Target, an SGNH hydrolase-type esterase domain-containing protein from Nitrobacteraceae (possibly a single domain of the full protein): MKAKVLLSLVLLCGNLAAPTARAGDAASPVPAACELPPYLLTSESQLPKVAEAIKAGKPLEILVIGSRSTTIPSSEGSSYPARMEAILKEKLPPSEVVHVSVEIQSKKTAEETASTFVKLMEAKTPTLVIWQTGTVDAIRSIDPDEFRGAVTDGVVALQKAGADVVLMNLQYSPRTETMISAQPFLDNMRVVAQEHDIPLFDRFAIMRQWNEQGQFDLFSPSRGPELAKQVHDCLGRALAQFVIDAAHLEPAQQQN

Starting design, a 64-residue minibinder: MDEEFEKEFNDVYSKLKNSPDPSDDVIQDAIEIIKDPGYSEEMVEVLYELLQEVLERRKKKKKK

Predicted starting complex, target first:
């Protein structure tokens, strides 16, 4: 009796070494460096055309209208648009066709970029436009009221062309914090987003959060190009989740 | 690879260093490099110092 129970306990103890195996096999969750407080990824504004396309199983065509900071040189696959596409494909049903394309407006102000939108939308019919802007305008000290007007005109043109719109704001860097007055441009993009009931992806606050919490050292990085890939991966992941949440956000109305 | 970062850096650095009055485009390119997490502190420091010299010369020239 005691010898048989002891043999069974030995086998159970051997199998119960699984807690040690579990601890050693820690699954890699979303990288800790990418974690954000939920309020940075929350929008009360919705993406109804994205939601309709997903619900209907229609292709999800996303156009990112960006700037120099949208892609990493010779590493487009590691850049946030490509990372967002990969994460969307992973999170959405396998039957959903997802395609992200990128239009770079290098060294262009919001006004110069917005002036291209009518022609650009004639050539493309995206479900969603993500418009990344404001860094050039801040560097060049464009009049903040003129900037607000240009962003308004661009948003209206994109909406009139039948797309959902997400605004994505300025790139944050602690290296340039005293060289550039970013706040008026950040404020105006939030005003435009609120006035036109569109989501704002706050890249500036997100990157500042990562730097201030020590998730990334954006002031004195020792790994330059590798750091850029990590930041872009986190941005792509955050942006994918932001789009999904804004498209699946249950409005206050009841659907019965 | 690092080749594209190094090429961009050398181009902007050369334009800042070799022009007595660099254009707004070159200054913008320099600031964008300084903001880019793809550049190490070591690479950025020399560009930052050169940019400060350029901006100081422009400030004196404009007499704001």
């Amino acid at each position: 009796m005691k010898a048989k129970v002891l043999l069974s306990l030995v086998l159970l103890c051997g199998n119960l070494a699984a807690p040690t195996a579990r601890a050693g096999d820690a699954a890699s969750p979303v990288p800790a460096a990418c974690e954000l407080p939920p309020y940075l990824l929350t929008s009360e504004s919705q993406l109804p055309k994205v939601a309709e396309a997903i619900k209907a199983g229609k292709p999800l065509e996303i156009l990112v209208i960006g700037s120099r900071s949208t892609t990493i040189p010779s590493s487009e696959g590691s850049s946030y648009p490509a990372r967002m596409e990969a994460i969307l494909k992973e999170k959405l049903p396998p039957s959903e066709v997802v395609h992200v394309s990128v239009e770079i407006q290098s060294k262009k102000t919001a006004e110069e970029t917005a002036s291209t939108f009518v022609k650009l939308m004639e050539a493309k019919t995206p479900t969603l436009v993500i418009w990344q802007t404001g860094t050039v305008d801040a560097i060049r000290s464009i009049d903040p009221d003129e900037f607000r007007g240009a962003v308004t005109d661009g948003v209206v043109a994109l909406q009139k062309a039948g797309a959902d719109v997400v605004l994505m704001n300025l790139q944050y860097s602690p290296r340039t914090e005293t060289m550039i007055s970013a706040q008026p441009f950040l404020d105006n993009m939030r005003v435009v987003a609120q006035e036109h009931d569109i989501p704002l992806f706050d890249r500036f606050a997100i990157m500042r959060q990562w730097n201030e919490q020590g998730q990334f050292d954006l002031f004195s990085p020792s790994r330059g190009p590798e750091l850029a890939k990590q930041v872009h991966d986190c941005l792509g992941r955050a942006l994918a989740q932001f789009v999904i949440d804004a498209a699946h956000l249950e409005p206050a109305q009841q659907q019965n | 690879m690092d080749e594209e970062f190094e090429k961009e850096f050398n181009d902007v650095y050369s334009k800042l260093k070799n022009s007595p009055d660099p254009s707004d485009d070159v200054i913008q390119d320099a600031i964008e490099i300084i903001k880019d997490p793809g550049y190490s502190e070591e690479m950025v420091e020399v560009l930052y110092e050169l940019l400060q010299e350029v901006l100081e010369r422009r400030k004196k020239k404009k007499k704001k």

The site on the target combines helices and loops. It offers the basic side chains of R68, K107, R140 and R175, nonpolar patches around I72 and P73, V136 and I139, M179 and I180, and P225 to A228, and small polar residues such as S173, T176 and S220. The binder faces it with three helices and the loop between the second and third. All structures and binding effects described here are model predictions, and experiments could show something different. Each variant is compared with its parent, the best design up to that point, and mutations always refer to the binder.

The first variant, I31P, changes an isoleucine in helix 2 that rests against target I139. It ranks far worse than the parent, and the mutation is dropped. The variant cannot be placed reliably on the target. Proline lacks the amide hydrogen that a helical hydrogen bond requires, so it probably distorts the helix that carries much of the interface, besides removing a branched nonpolar side chain.

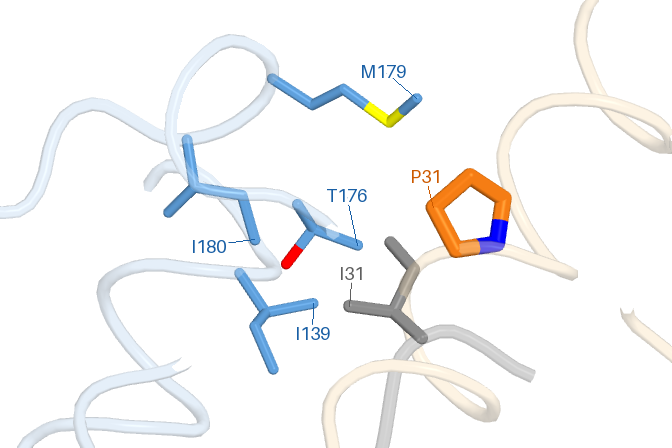
I31P near target I139, T176, M179 and I180, with the old side chain in gray, the new one in orange and target residues in blue. The close-ups each come from a single predicted structure, whose polar contacts are dashed; the text counts only contacts that most of the models share.

F5Y adds a hydroxyl to a helix 1 ring that lies against target I72, P73 and P225. Predicted affinity rises, and this variant becomes the parent. Y5 stays on both prolines, although I72 is no longer among its contacts. Elsewhere, the backbone of binder I34 gains a hydrogen bond to target R223, and binder Y48 meets target R175. Aromatic rings stack well on proline, and tyrosine preserves that chemistry. The hydroxyl has no evident partner, so the benefit may come from a small shift in how the binder sits.

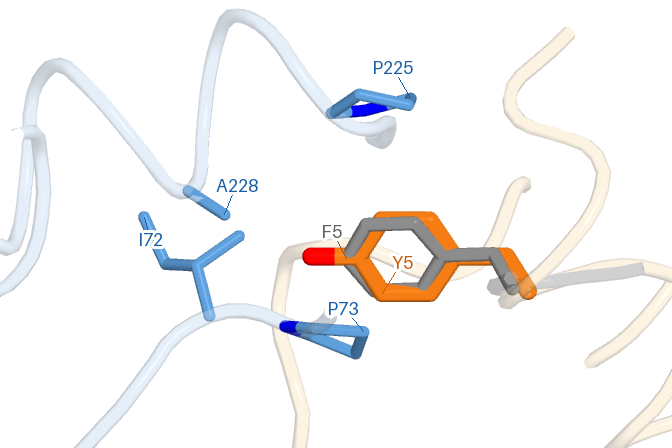
F5Y with target I72, P73, P225 and A228.

E32D shortens a helix 2 glutamate that reaches target R68 and I139. The change is computed to be unfavorable and is not kept. D32 still touches R68 but loses I139, and contacts of binder I31 with target I180 and of binder E41 with target S220 also disappear. Since the charge is unchanged, the likely causes are the shorter reach of aspartate and its weaker preference for helices.

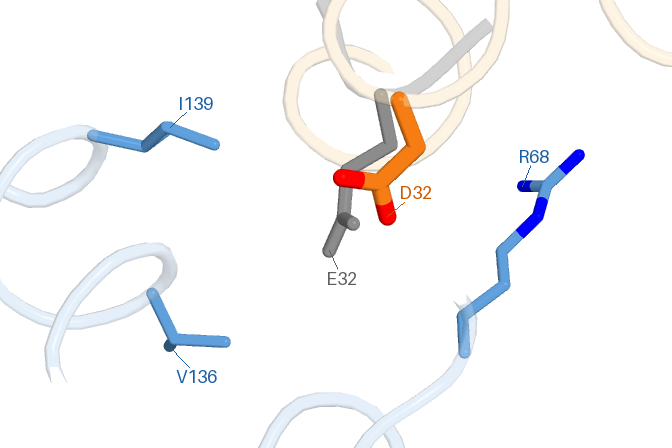
E32D with target R68, V136 and I139.

D36G removes the side chain of a loop residue just after helix 2, whose backbone forms a hydrogen bond with target R223 in the parent. The result is a much poorer predicted binder, and D36 is retained. No dependable binding mode emerges. Glycine could in principle make the same backbone bond, so the loss of that bond is an incomplete explanation. Added flexibility may unsettle the loop, and a negative charge is also lost beside a basic surface.

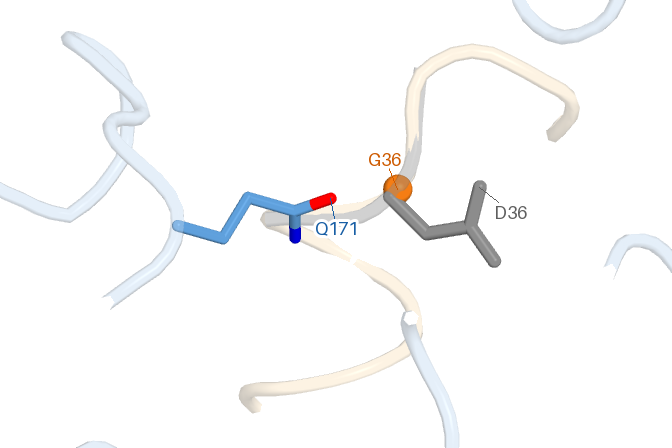
D36G with target Q171.

E8K reverses the charge of a helix 1 residue that forms a salt bridge with target R68. Predicted affinity falls sharply, so the parent stands. The position of the binder on the target becomes uncertain. Lysine would put a positive charge next to the arginine, plausibly turning an attraction into a repulsion.

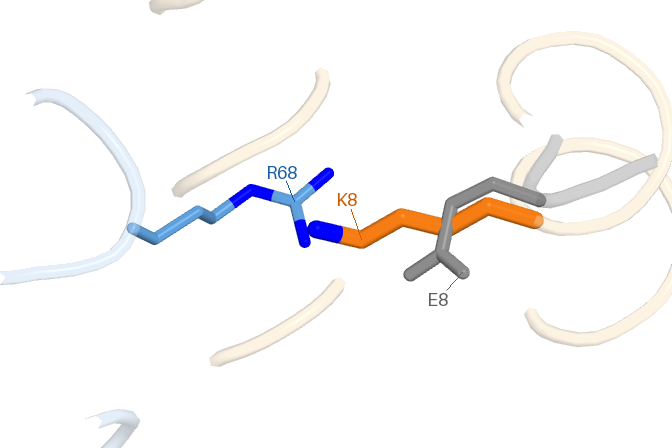
E8K with target R68, with the variant overlaid on the pose of the earlier design.

The next variant combines E32A and P37A. In the parent, E32 touches target R68 and I139, while the loop residue P37 sits against target L227 and A228 and shares a backbone hydrogen bond with target G224. The pair ranks far worse, and neither mutation is carried forward. The modelled complex is too uncertain for new contacts to be assigned. Alanine at 32 gives up both length and charge, and alanine at 37 gives up a rigid ring that fits a nonpolar patch. The result with E32D suggests that shortening residue 32 contributes, but the share of each mutation is unknown.

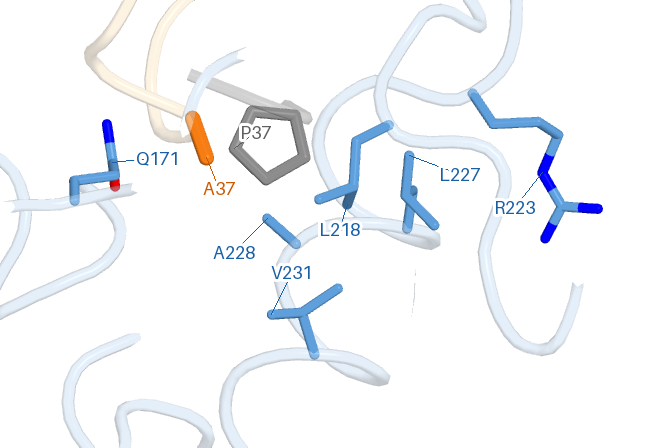
P37A with target Q171, L218, R223, L227, A228 and V231.

K35Q and Y48E are also made together. K35, in helix 2, lies among target T135, Q171, S173 and T176, with hydrogen bonds to T176 and the Q171 backbone. Y48, in helix 3, leans on target R175 and M179. This variant is a better predicted binder and becomes the parent, with both mutations. Q35 keeps S173 and the hydrogen bond to T176 but gives up T135 and Q171, while E48 forms a salt bridge with R175. Binder D29 gains a salt bridge to target R68 and a contact with target K107, whereas binder E32 loses target I139 and binder I34 loses target R175. Both mutations make the binder more negative, which should suit this arginine-rich site, but neither can be credited alone.

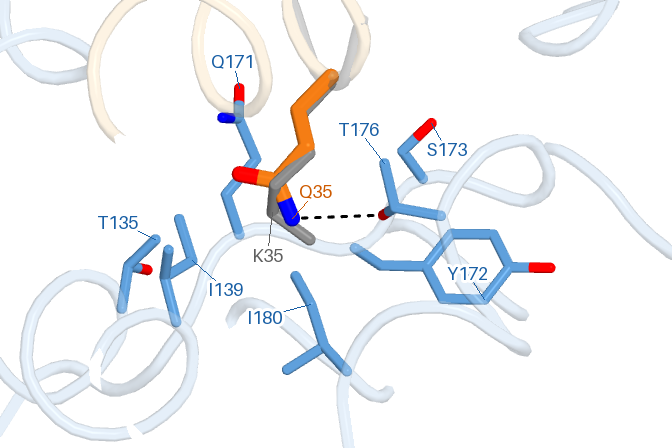
K35Q with target T135, I139, Q171, Y172, S173, T176 and I180.

K60E reverses a charge near the end of helix 3, at a residue with no lasting contact with the target. The ranking is essentially unchanged, and the mutation is set aside. E60 is likewise out of contact, which suggests that extra negative charge does little unless it lies near a basic partner.

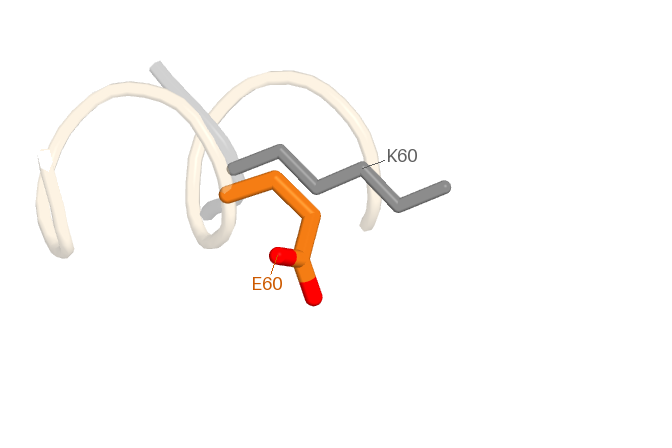
K60E, with the old binder overlaid on the new pose and no target residue near enough to show.

D25W and I33E alter two positions in helix 2. D25 touches target K107 and forms a salt bridge with target R140, while I33 only grazes target R68 and R223. Predicted affinity stays about level, and the parent is kept. W25 makes only marginal contact with R140, E33 forms a salt bridge with R68, and binder M1 now reaches target K229. The new ion pair may offset the lost one, or both mutations may simply matter little.

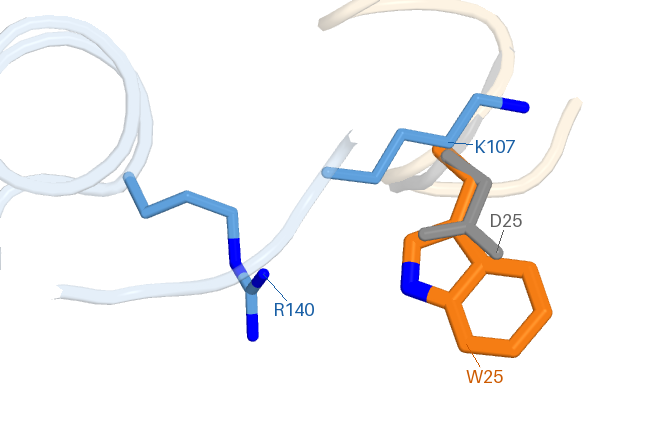
D25W with target K107 and R140.

Q28I replaces a helix 2 glutamine that lies against target K107, V136 and I139 and forms a hydrogen bond with target R140. The mutation is computed to be favorable and passes into the new parent. I28 contacts the same residues without the hydrogen bond, and binder D25 loses its salt bridge with R140. V136, I139 and the aliphatic stems of the lysine and arginine make a largely nonpolar surface. Covering it with isoleucine apparently outweighs the polar interactions given up.

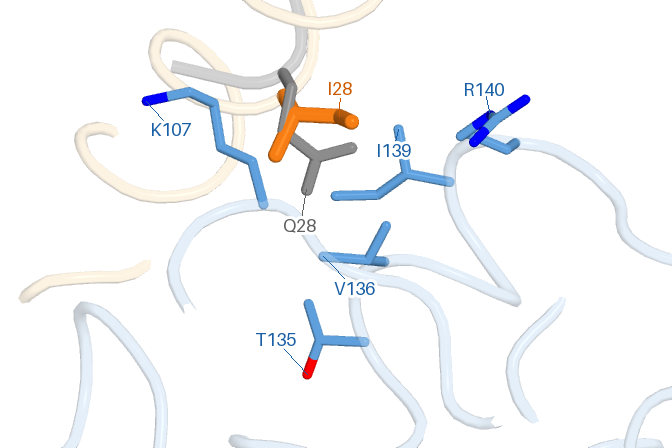
Q28I with target K107, T135, V136, I139 and R140.

Y39F removes the hydroxyl from a loop tyrosine that only brushes target R68 and P73. The variant ranks about the same as the parent and is not adopted. The F39 backbone forms a hydrogen bond with target R223, while binder D29 loses its salt bridge with target R68. The hydroxyl appears to contribute little.

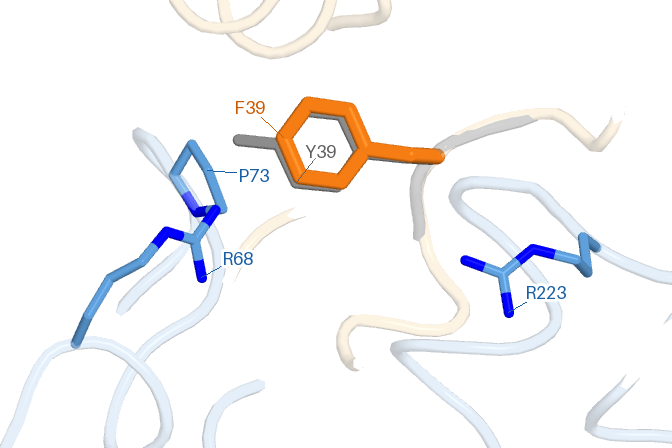
Y39F with target R68, P73 and R223.

D21N neutralizes an aspartate in the loop before helix 2 that has no consistent partner on the target. Its computed effect is negligible, so D21 stays. N21 finds no partner either, as expected for a change of similar size away from the interface.

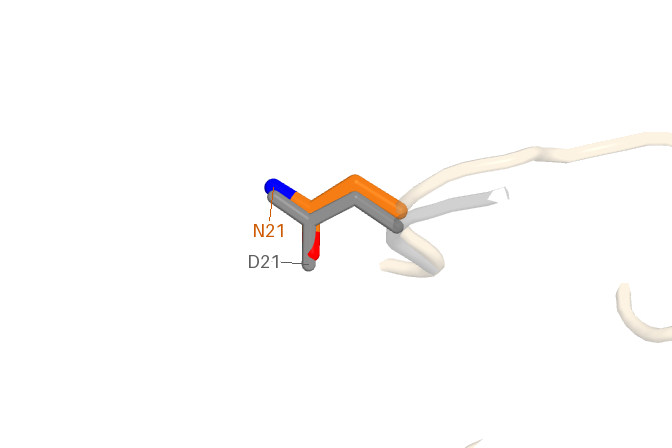
D21N, with no target residue near enough to show.

Q52L puts a nonpolar side chain in helix 3, where the glutamine makes no regular contact with the target. It is neither a better nor a poorer predicted binder, and the parent is unchanged. L52 reaches target M179, while binder E41 gains a contact with target P221 and loses its hydrogen bond to target S220. Leucine suits methionine chemically, but this contact at the edge of the interface may bury too little surface to matter.

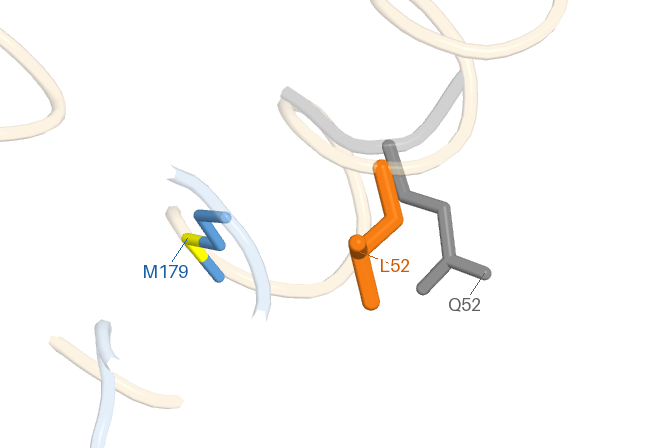
Q52L with target M179.

Another variant pairs Y39F with Q52L, replacing the tyrosine that skims target R68 and P73 and the glutamine that stays clear of the target. Predicted affinity again holds steady, and the pair is not kept. F39 bonds to target R223 through its backbone and L52 meets target M179, as each does alone. Binder D36 gains a salt bridge with target R68 as binder D29 loses one, and binder V44 touches R223. The contacts rearrange with no sign that the two mutations reinforce each other.

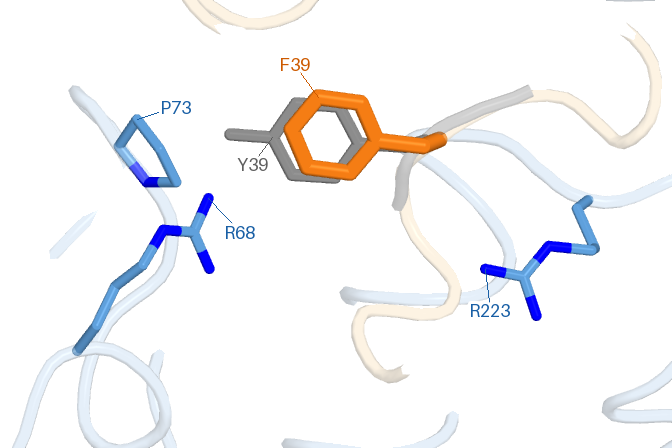
Y39F, in the variant that also carries Q52L, with target R68, P73 and R223.

S19E adds a charge in the loop after helix 1, where the serine does not engage the target. The ranking hardly moves, and the mutation is left out. E19 also stays unengaged, presumably too far from the basic residues to pair with them.

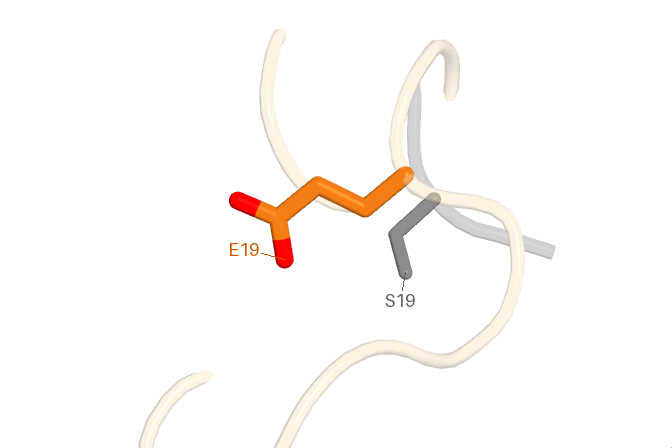
S19E, with no target residue near enough to show.

The best design overall carries F5Y, Q28I, K35Q and Y48E. It ranks far better than the starting design, and its interface is predicted with confidence.

Final design: MDEEYEKEFNDVYSKLKNSPDPSDDVIIDAIEIIQDPGYSEEMVEVLEELLQEVLERRKKKKKK

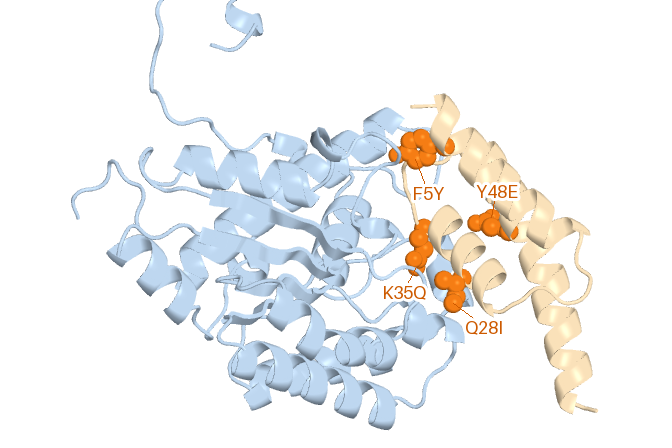
The whole final complex, with the target in pale blue, the binder in pale orange and the side chains that differ from the start as orange spheres.

For this target, the predictions favor a nonpolar center flanked by acidic side chains. Helix 2 of the binder supplies that center, with I28 against target V136 and I139, I31 against target I139 and I180, and I34 beside target T176 and M179. An aromatic ring at binder position 5, preferably tyrosine, covers target P73 and P225, and binder P37 sits on target L227 and A228. Among the binder's acids, E8 pairs with target R68, D29 with target R68 and K107, D24 with target R140, and E48 with target R175, while position 32 does better with glutamate than with aspartate. A neutral glutamine at 35 keeps the hydrogen bond to target T176, although its benefit is seen only together with E48.

The predictions argue against proline at 31 within helix 2, glycine at 36, a positive charge at 8, and trimming 32 and 37 together to alanine. The changes tried at the peripheral positions 19, 21, 39, 52 and 60 bring no computed gain, even when they add a contact.